Engineer: The target is the CDP-alcohol phosphatidyltransferase from Eggerthellales, possibly just one domain of it.

Target sequence: MGRQSDEALKLADIDELIHYLMQNHSAYMQWSEVTYYLTDANDIYWRAQNTNELNEKGHFVDCSELIASIREFVDLPFMEGNRSIRDVFDEATFYASVKIDGQGTPVPVI

Starting nanobody, numbered sequentially along the chain: DVQLQESGGGLVQAGGSLRLSCAASGSIDDLVKMGWWRQAPGKEREFVARINFRGSIKLADSVKGRFTISIDSAENTLALQMNRLKPEDTAVYYCFAVKSGEYWGQGTQVTVSS

A model of the two together, with the target as the first chain:
Amino acid sequence: MGRQSDEALKLADIDELIHYLMQNHSAYMQWSEVTYYLTDANDIYWRAQNTNELNEKGHFVDCSELIASIREFVDLPFMEGNRSIRDVFDEATFYASVKIDGQGTPVPVI
Amino acid sequence: DVQLQESGGGLVQAGGSLRLSCAASGSIDDLVKMGWWRQAPGKEREFVARINFRGSIKLADSVKGRFTISIDSAENTLALQMNRLKPEDTAVYYCFAVKSGEYWGQGTQVTVSS
Repeated sequence: MGRQSDEALKLADIDELIHYLMQNHSAYMQWSEVTYYLTDANDIYWRAQNTNELNEKGHFVDCSELIASIREFVDLPFMEGNRSIRDVFDEATFYASVKIDGQGTPVPVI
Repeated sequence: DVQLQESGGGLVQAGGSLRLSCAASGSIDDLVKMGWWRQAPGKEREFVARINFRGSIKLADSVKGRFTISIDSAENTLALQMNRLKPEDTAVYYCFAVKSGEYWGQGTQVTVSS
């Protein structure tokens, strides 16, 4: 299981977030005092998970529906006030998902 | 870490103007974005404006056409020019910046009298 990186991602706009997610398969988004885990499911569907809640298997709980299109995913209104990732992009802070390798070094989760 | 210090707050009559400044301890060129949020008594903190590392500007709908955000690279400061102020603009204004995480100033009070 990955964890949130120490450094915020430098993403200029929603298209850069889309590109980042397609390349890296996950990111953390902090908005309104909640941190969301944005990830694909089996390389097929995208989803958002609330990192404050764990299911019986110790995984984050889904807080959005599953959706195959990344472009539709960023417009999905799953947050407070019927807000989507696109709507909150300028207010949010994004972080990489990293693992600690065998040498103790943070590396991207892919 | 980034240290932020706001200045320029005060009391102004409705229809007036005020210019807020925010000094940053590190180079603004290293930031992901920098901007302003505000909080009125009894309300949640509200996004006002930000400028990102590519110079792209976003303003809240409530301030479009009245507020302007800019960076003075030589002075390493962020400014918020507030024109045609309304009583509803009364709030504590917070400078914020994103680098390793989110960093906030202590806030400066803006009070708009009718």

Analyst: The structures are computer models, and every effect on binding is a prediction that no experiment has checked.

Engineer: What does replacing Val32 with Ile in the binder's CDR1 do?

Analyst: The modelled interaction gets stronger. Valine rests against the target's Lys10, and isoleucine keeps that contact while also reaching Ala8. Its extra carbon probably covers more of this target loop without giving up valine's branching next to the backbone. This mutant becomes the reference.

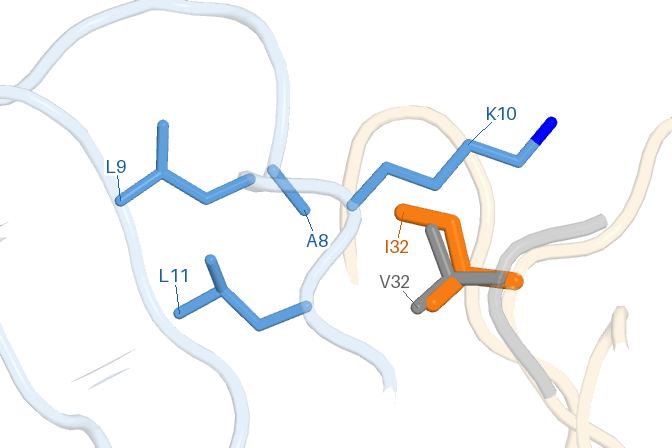
Val32 to Ile beside target residues Ala8, Leu9, Lys10 and Leu11, with the old side chain gray, the new one orange and the target blue. Each close-up shows one of several predicted models, with close polar atoms joined by dashes; the description keeps to bonds found in a majority of the models.

Engineer: What about Ser100 to Asn, in CDR3?

Analyst: It scores below the reference, so serine stays. Ser100 forms a main-chain hydrogen bond with the backbone of the target's Ala8. Asparagine also bonds to that backbone, and its own main chain bonds to the target's Tyr95. Elsewhere, the binder's Val98 settles against target Thr93, but its Lys33 loses a hydrogen bond to the backbone of target Asp90. That loss may outweigh the gains.

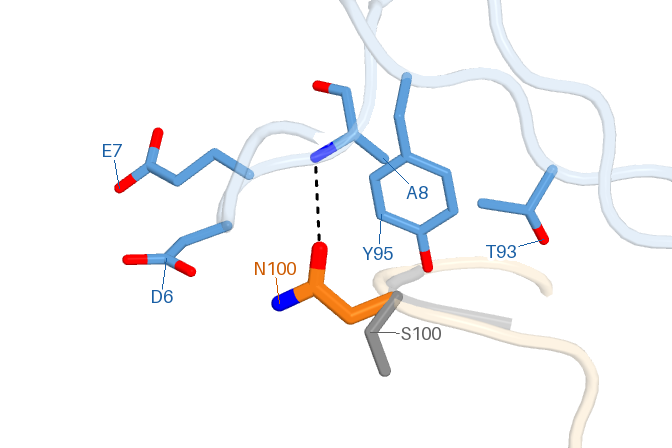
Ser100 to Asn near target Asp6, Glu7, Ala8, Thr93 and Tyr95, with the old binder laid onto the new pose.

Engineer: And Gly101 to Thr, next door?

Analyst: That is predicted to be harmless, scoring about level with the reference. Glycine only grazes the target's Tyr95, and threonine brushes both Tyr95 and Asp6. There seems to be room for a small side chain, but little for it to grip. Glycine is retained.

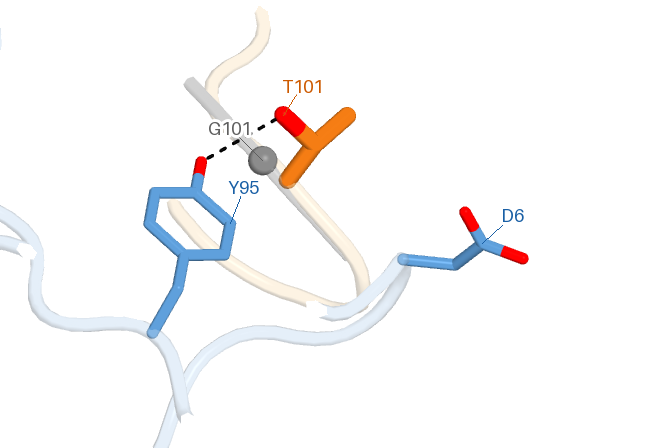
Gly101 to Thr, shown with the target's Asp6 and Tyr95.

Engineer: How does Ile32 to Leu fare?

Analyst: The mutant is predicted to bind more weakly, and the reference stands. Isoleucine lies against the target's Ala8 and Lys10, whereas the leucine version cannot be placed reliably on the target. The two residues are the same size and similarly hydrophobic, so the position of the branch probably matters.

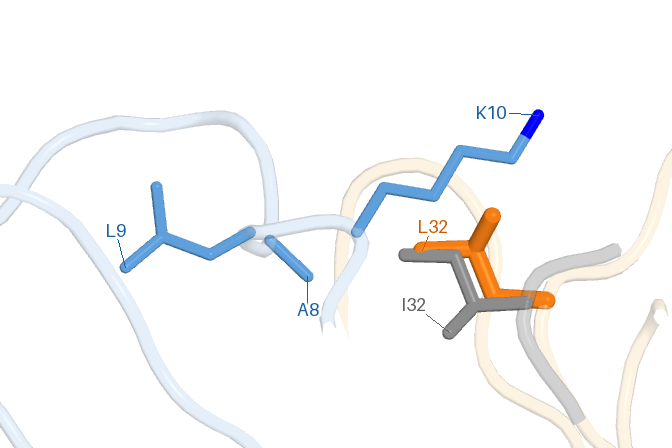
Ile32 to Leu alongside the target's Ala8, Leu9 and Lys10.

Engineer: In CDR2, what happens with Arg50 to Tyr?

Analyst: The predicted effect is strongly negative. Arg50 lies against the target's Asp90 and forms a salt bridge with it. The tyrosine mutant has no dependable modelled arrangement, but a neutral ring cannot supply that charge pairing, which is a likely cause. Arginine stays.

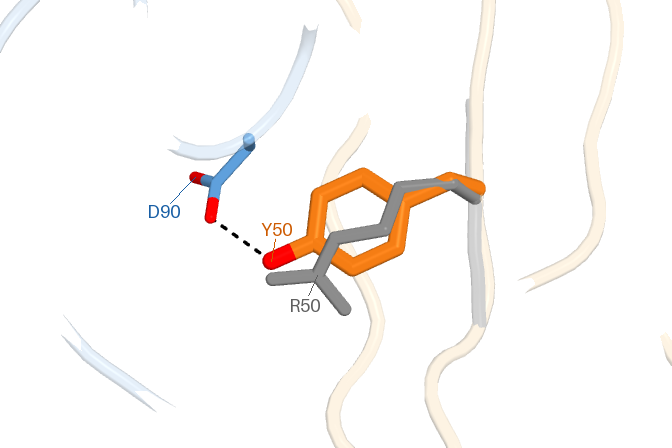
Arg50 to Tyr, with the target's Asp90.

Engineer: What if Lys33 in CDR1 becomes Asn?

Analyst: It scores far below the reference and is dropped. Lysine donates hydrogen bonds to the target backbone at Phe89, Asp90 and Ala92, while with asparagine the placement of the binder becomes uncertain. Backbone carbonyl oxygens suit a positively charged donor, and asparagine is neutral and probably too short to reach them.

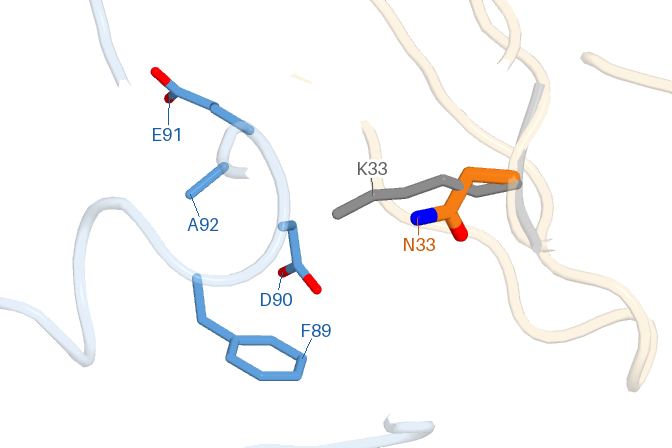
Lys33 to Asn near target Phe89, Asp90, Glu91 and Ala92, with the mutant laid onto the earlier design's pose.

Engineer: What is the effect of Val98 to Ile, in CDR3?

Analyst: The modelled interaction gets much weaker, so valine is kept. Val98 has only glancing contact with the target's Ala8 and Thr93, and the mutant yields no trustworthy complex. Those light contacts don't explain so large a drop. The extra carbon may crowd the interface or disturb CDR3, but that is a guess.

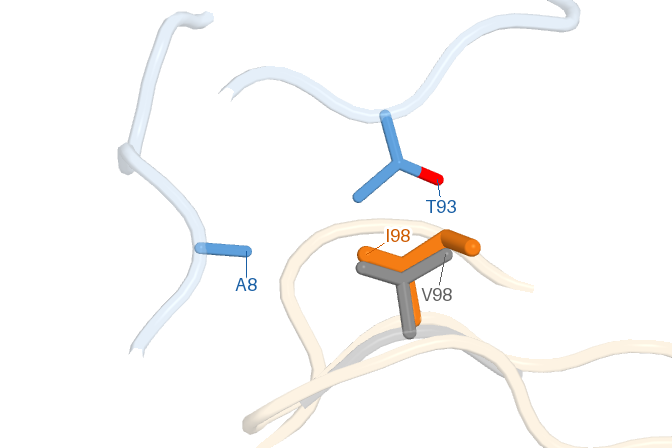
Val98 to Ile, shown with the target's Ala8 and Thr93.

Engineer: How about Arg54 to Thr, in CDR2?

Analyst: It is predicted to be very harmful and is not carried forward. Arg54 leans on the target's Ala12 and forms a salt bridge with Glu16, in a helix. With threonine, the model gives no convincing binding position. A short, neutral side chain presumably lacks both the reach and the charge to engage that glutamate.

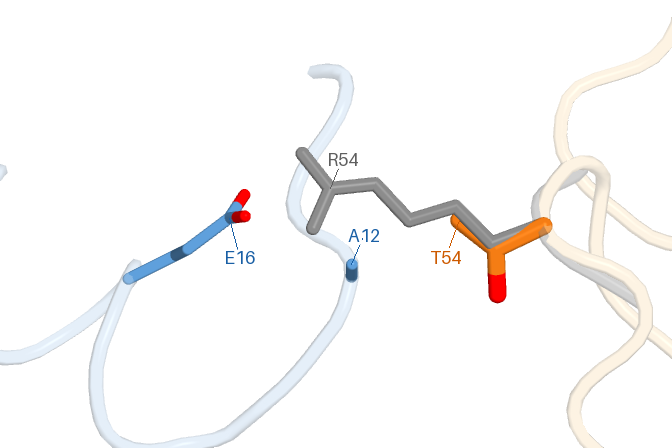
Replacement of Arg54 with Thr by target Ala12 and Glu16, with the mutant superimposed on the earlier design's pose.

Engineer: What does Ile32 to Tyr give?

Analyst: A mutant that scores below the reference, so isoleucine remains. Its fit against the target's Ala8 and Lys10 gives way to an uncertain complex. Tyrosine is much bulkier and, like leucine, lacks the branch next to the backbone that valine and isoleucine share. The site seems to prefer that compact shape.

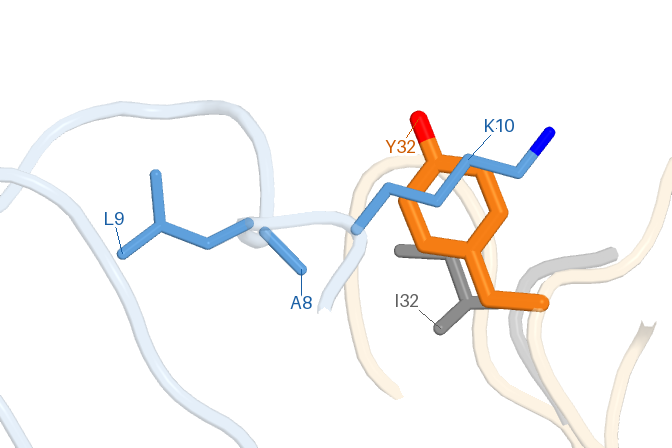
Ile32 to Tyr next to the target's Ala8, Leu9 and Lys10.

Engineer: And Arg54 to Gly?

Analyst: That mutant is predicted to bind much more weakly, leaving the reference unchanged. Glycine has no side chain to cover the target's Ala12 or pair with Glu16, and the complex is again poorly defined. Since threonine does badly too, the missing arginine is a likelier cause than glycine's flexibility alone.

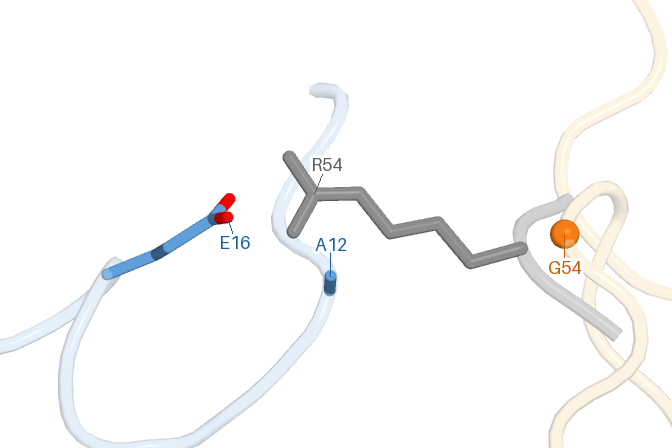
Arg54 to Gly near target Ala12 and Glu16, with the mutant overlaid on the earlier design's pose.

Engineer: In CDR3, how does Glu102 to Asp do?

Analyst: The predicted effect is large and negative, so glutamate stays. Glu102 sits against Thr93, on a target strand, and hydrogen bonds to it. The aspartate mutant has no reliable placement. It keeps the charge but is a carbon shorter, which suggests that reach matters here.

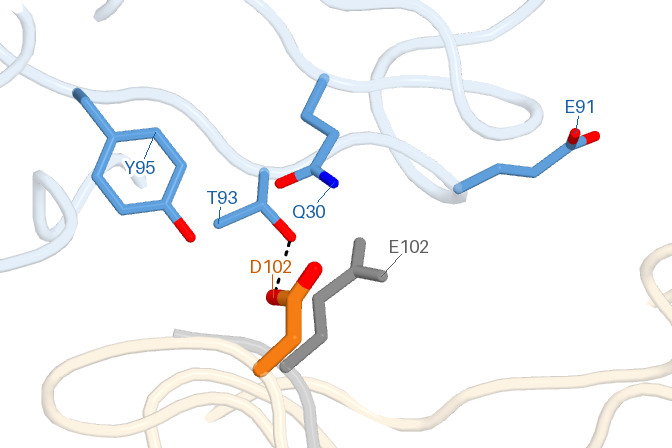
Glu102 to Asp, with the target's Gln30, Glu91, Thr93 and Tyr95.

Engineer: What about Glu102 to Arg?

Analyst: It scores far below the reference and is set aside, with no credible arrangement on the target. Arginine has length, but it swaps a hydrogen-bond acceptor for a bulky positive donor, which may not suit the target's Thr93. Taken with aspartate, this implies the position needs glutamate's length and chemistry together.

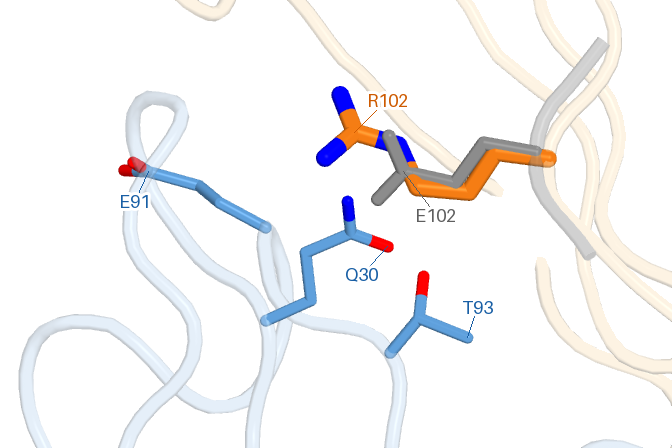
Glu102 to Arg, with the target's Gln30, Glu91 and Thr93.

Engineer: What happens with Lys33 to Arg?

Analyst: The modelled interaction gets much stronger, and this mutant becomes the reference. Arginine keeps lysine's hydrogen bonds to the target backbone at Phe89, Asp90 and Ala92, adds one to the backbone of Leu11, and presses against Phe89 and Asp90. Its broad guanidinium group donates in several directions, which probably lets it bridge separate stretches of the target that asparagine could not span.

The surroundings shift too. The binder's Trp37, Phe96 and Val98 gain close contact with the target's Asp90, Glu91 and Thr93, respectively. Meanwhile, binder Phe47 no longer nestles against target Glu91, nor binder Lys58 against Asp90, and binder Ser100 gives up its main-chain bond to Ala8.

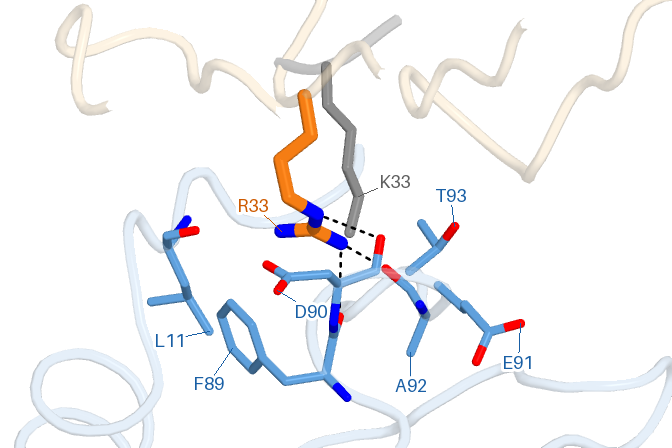
Lys33 to Arg among the target's Leu11, Phe89, Asp90, Glu91, Ala92 and Thr93.

Engineer: With Arg33 in place, what does Ser100 to Asn do?

Analyst: It is predicted to be very harmful, so serine is kept. Ser100 now just skims the target's Asp6, Glu7, Ala8 and Tyr95, and asparagine makes a hydrogen bond to the Ala8 backbone. However, binder Ile32 loses its contact with Ala8, Trp37 loses target Asp90, and Gly101 loses a main-chain bond to target Tyr95. In both backgrounds, the larger side chain appears to make its bond at the expense of contacts elsewhere.

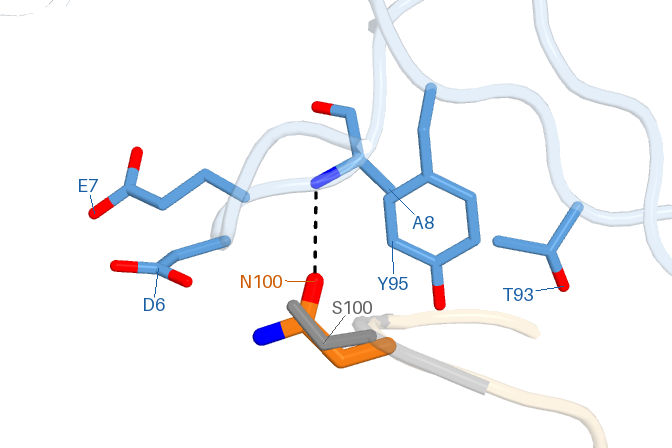
Ser100 to Asn, shown with the target's Asp6, Glu7, Ala8, Thr93 and Tyr95.

Engineer: How does Ser56 to Glu, in CDR2, compare?

Analyst: The predicted effect is negative, and the replacement is not kept. Serine has no consistent contact with the target, while glutamate puts a negative charge close to the target's Asp13. Repulsion may nudge the binder, which would fit the contacts lost elsewhere: binder Ile32 with target Ala8, Trp37 with Asp90, and the hydrogen bond from Glu102 to Gln30.

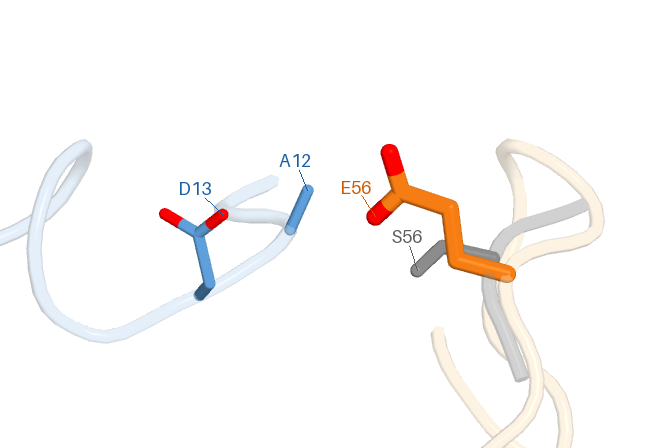
Ser56 to Glu near the target's Ala12 and Asp13.

Engineer: And Ile32 to Leu in the Arg33 background?

Analyst: The mutant is predicted to bind much more weakly, so isoleucine stays. Leucine holds on to the target's Lys10 but loses Ala8. Binder Val98 gains contact with target Glu91, yet Trp37 parts from Asp90, and the hydrogen bonds from binder Gly101 to target Tyr95 and from Glu102 to Gln30 disappear. Moving the branch outward seems to alter how the wider interface seats.

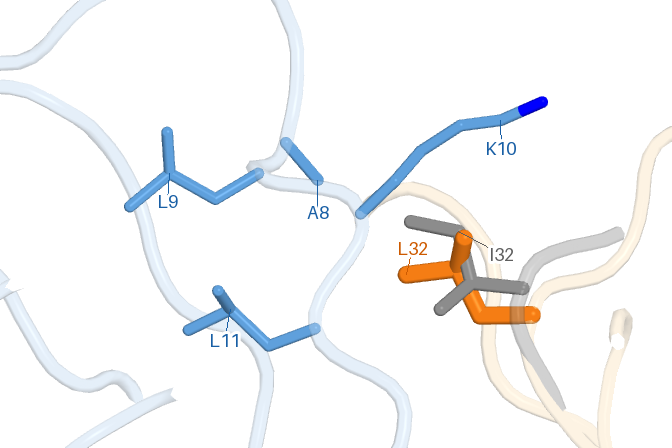
Ile32 to Leu beside the target's Ala8, Leu9, Lys10 and Leu11.

Engineer: What about Phe53 to Trp, in CDR2?

Analyst: It scores far below the reference, and phenylalanine is retained. Phe53 lies along the target's Lys10, Leu11 and Ala12, whereas the tryptophan mutant cannot be positioned with any certainty. The larger double ring may not fit against this loop.

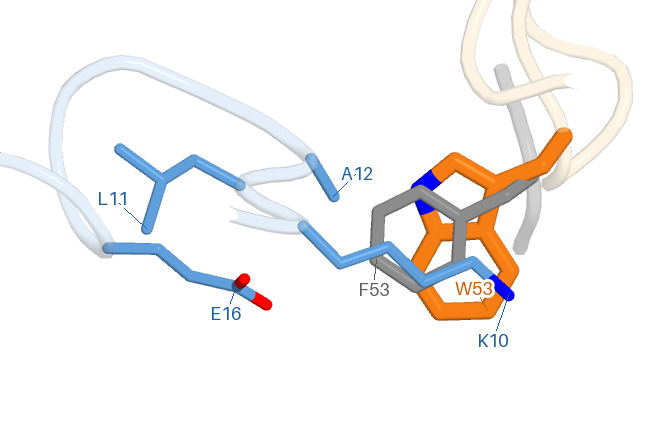
Phe53 to Trp, with the target's Lys10, Leu11, Ala12 and Glu16.

Engineer: Which design comes out best overall?

Analyst: The one carrying Val32 to Ile and Lys33 to Arg. It is predicted to bind much more tightly than the starting nanobody, though confidence in its modelled interface is only moderate.

Its sequence is: DVQLQESGGGLVQAGGSLRLSCAASGSIDDLIRMGWWRQAPGKEREFVARINFRGSIKLADSVKGRFTISIDSAENTLALQMNRLKPEDTAVYYCFAVKSGEYWGQGTQVTVSS

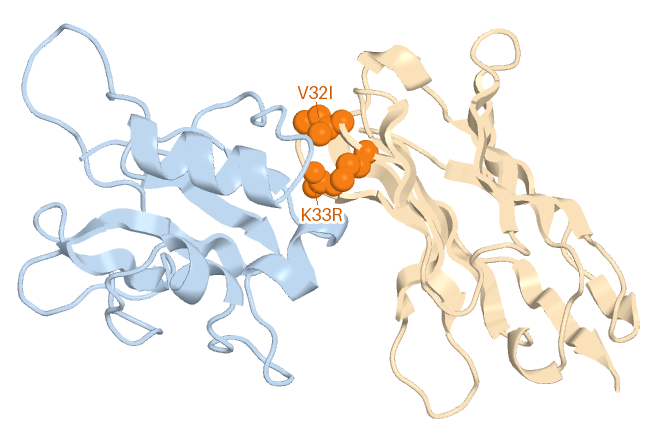
The whole final complex, with the target pale blue, the binder pale orange and the side chains that differ from the start as orange spheres.

Engineer: What does this target want from a binder?

Analyst: The predictions favor long, positively charged side chains facing its backbone oxygens and acidic residues. Binder Arg33 links the target backbone at Leu11 to that at Phe89, Asp90 and Ala92, while Arg50 pairs with Asp90 and Arg54 with Glu16. Along the target loop from Ala8 to Ala12, they favor hydrophobic residues of a particular shape: isoleucine at binder position 32 and phenylalanine at 53. In CDR3, they favor valine at 98, serine at 100 and glutamate at 102, which bonds to the target's Gln30 and Thr93.

The binder's Trp37 and Phe96 against target Glu91, Asn52 at Ala12 and the salt bridge from Lys58 to Asp90 also belong to the modelled interface, but no mutant tests those binder positions.

The predictions argue against short or neutral replacements for the interface arginines, a negative charge near the target's Asp13, and extra bulk at binder positions 53, 98 and 100. Even leucine for isoleucine at 32, or aspartate for glutamate at 102, is expected to weaken binding, so shape and reach need to match as well as chemistry.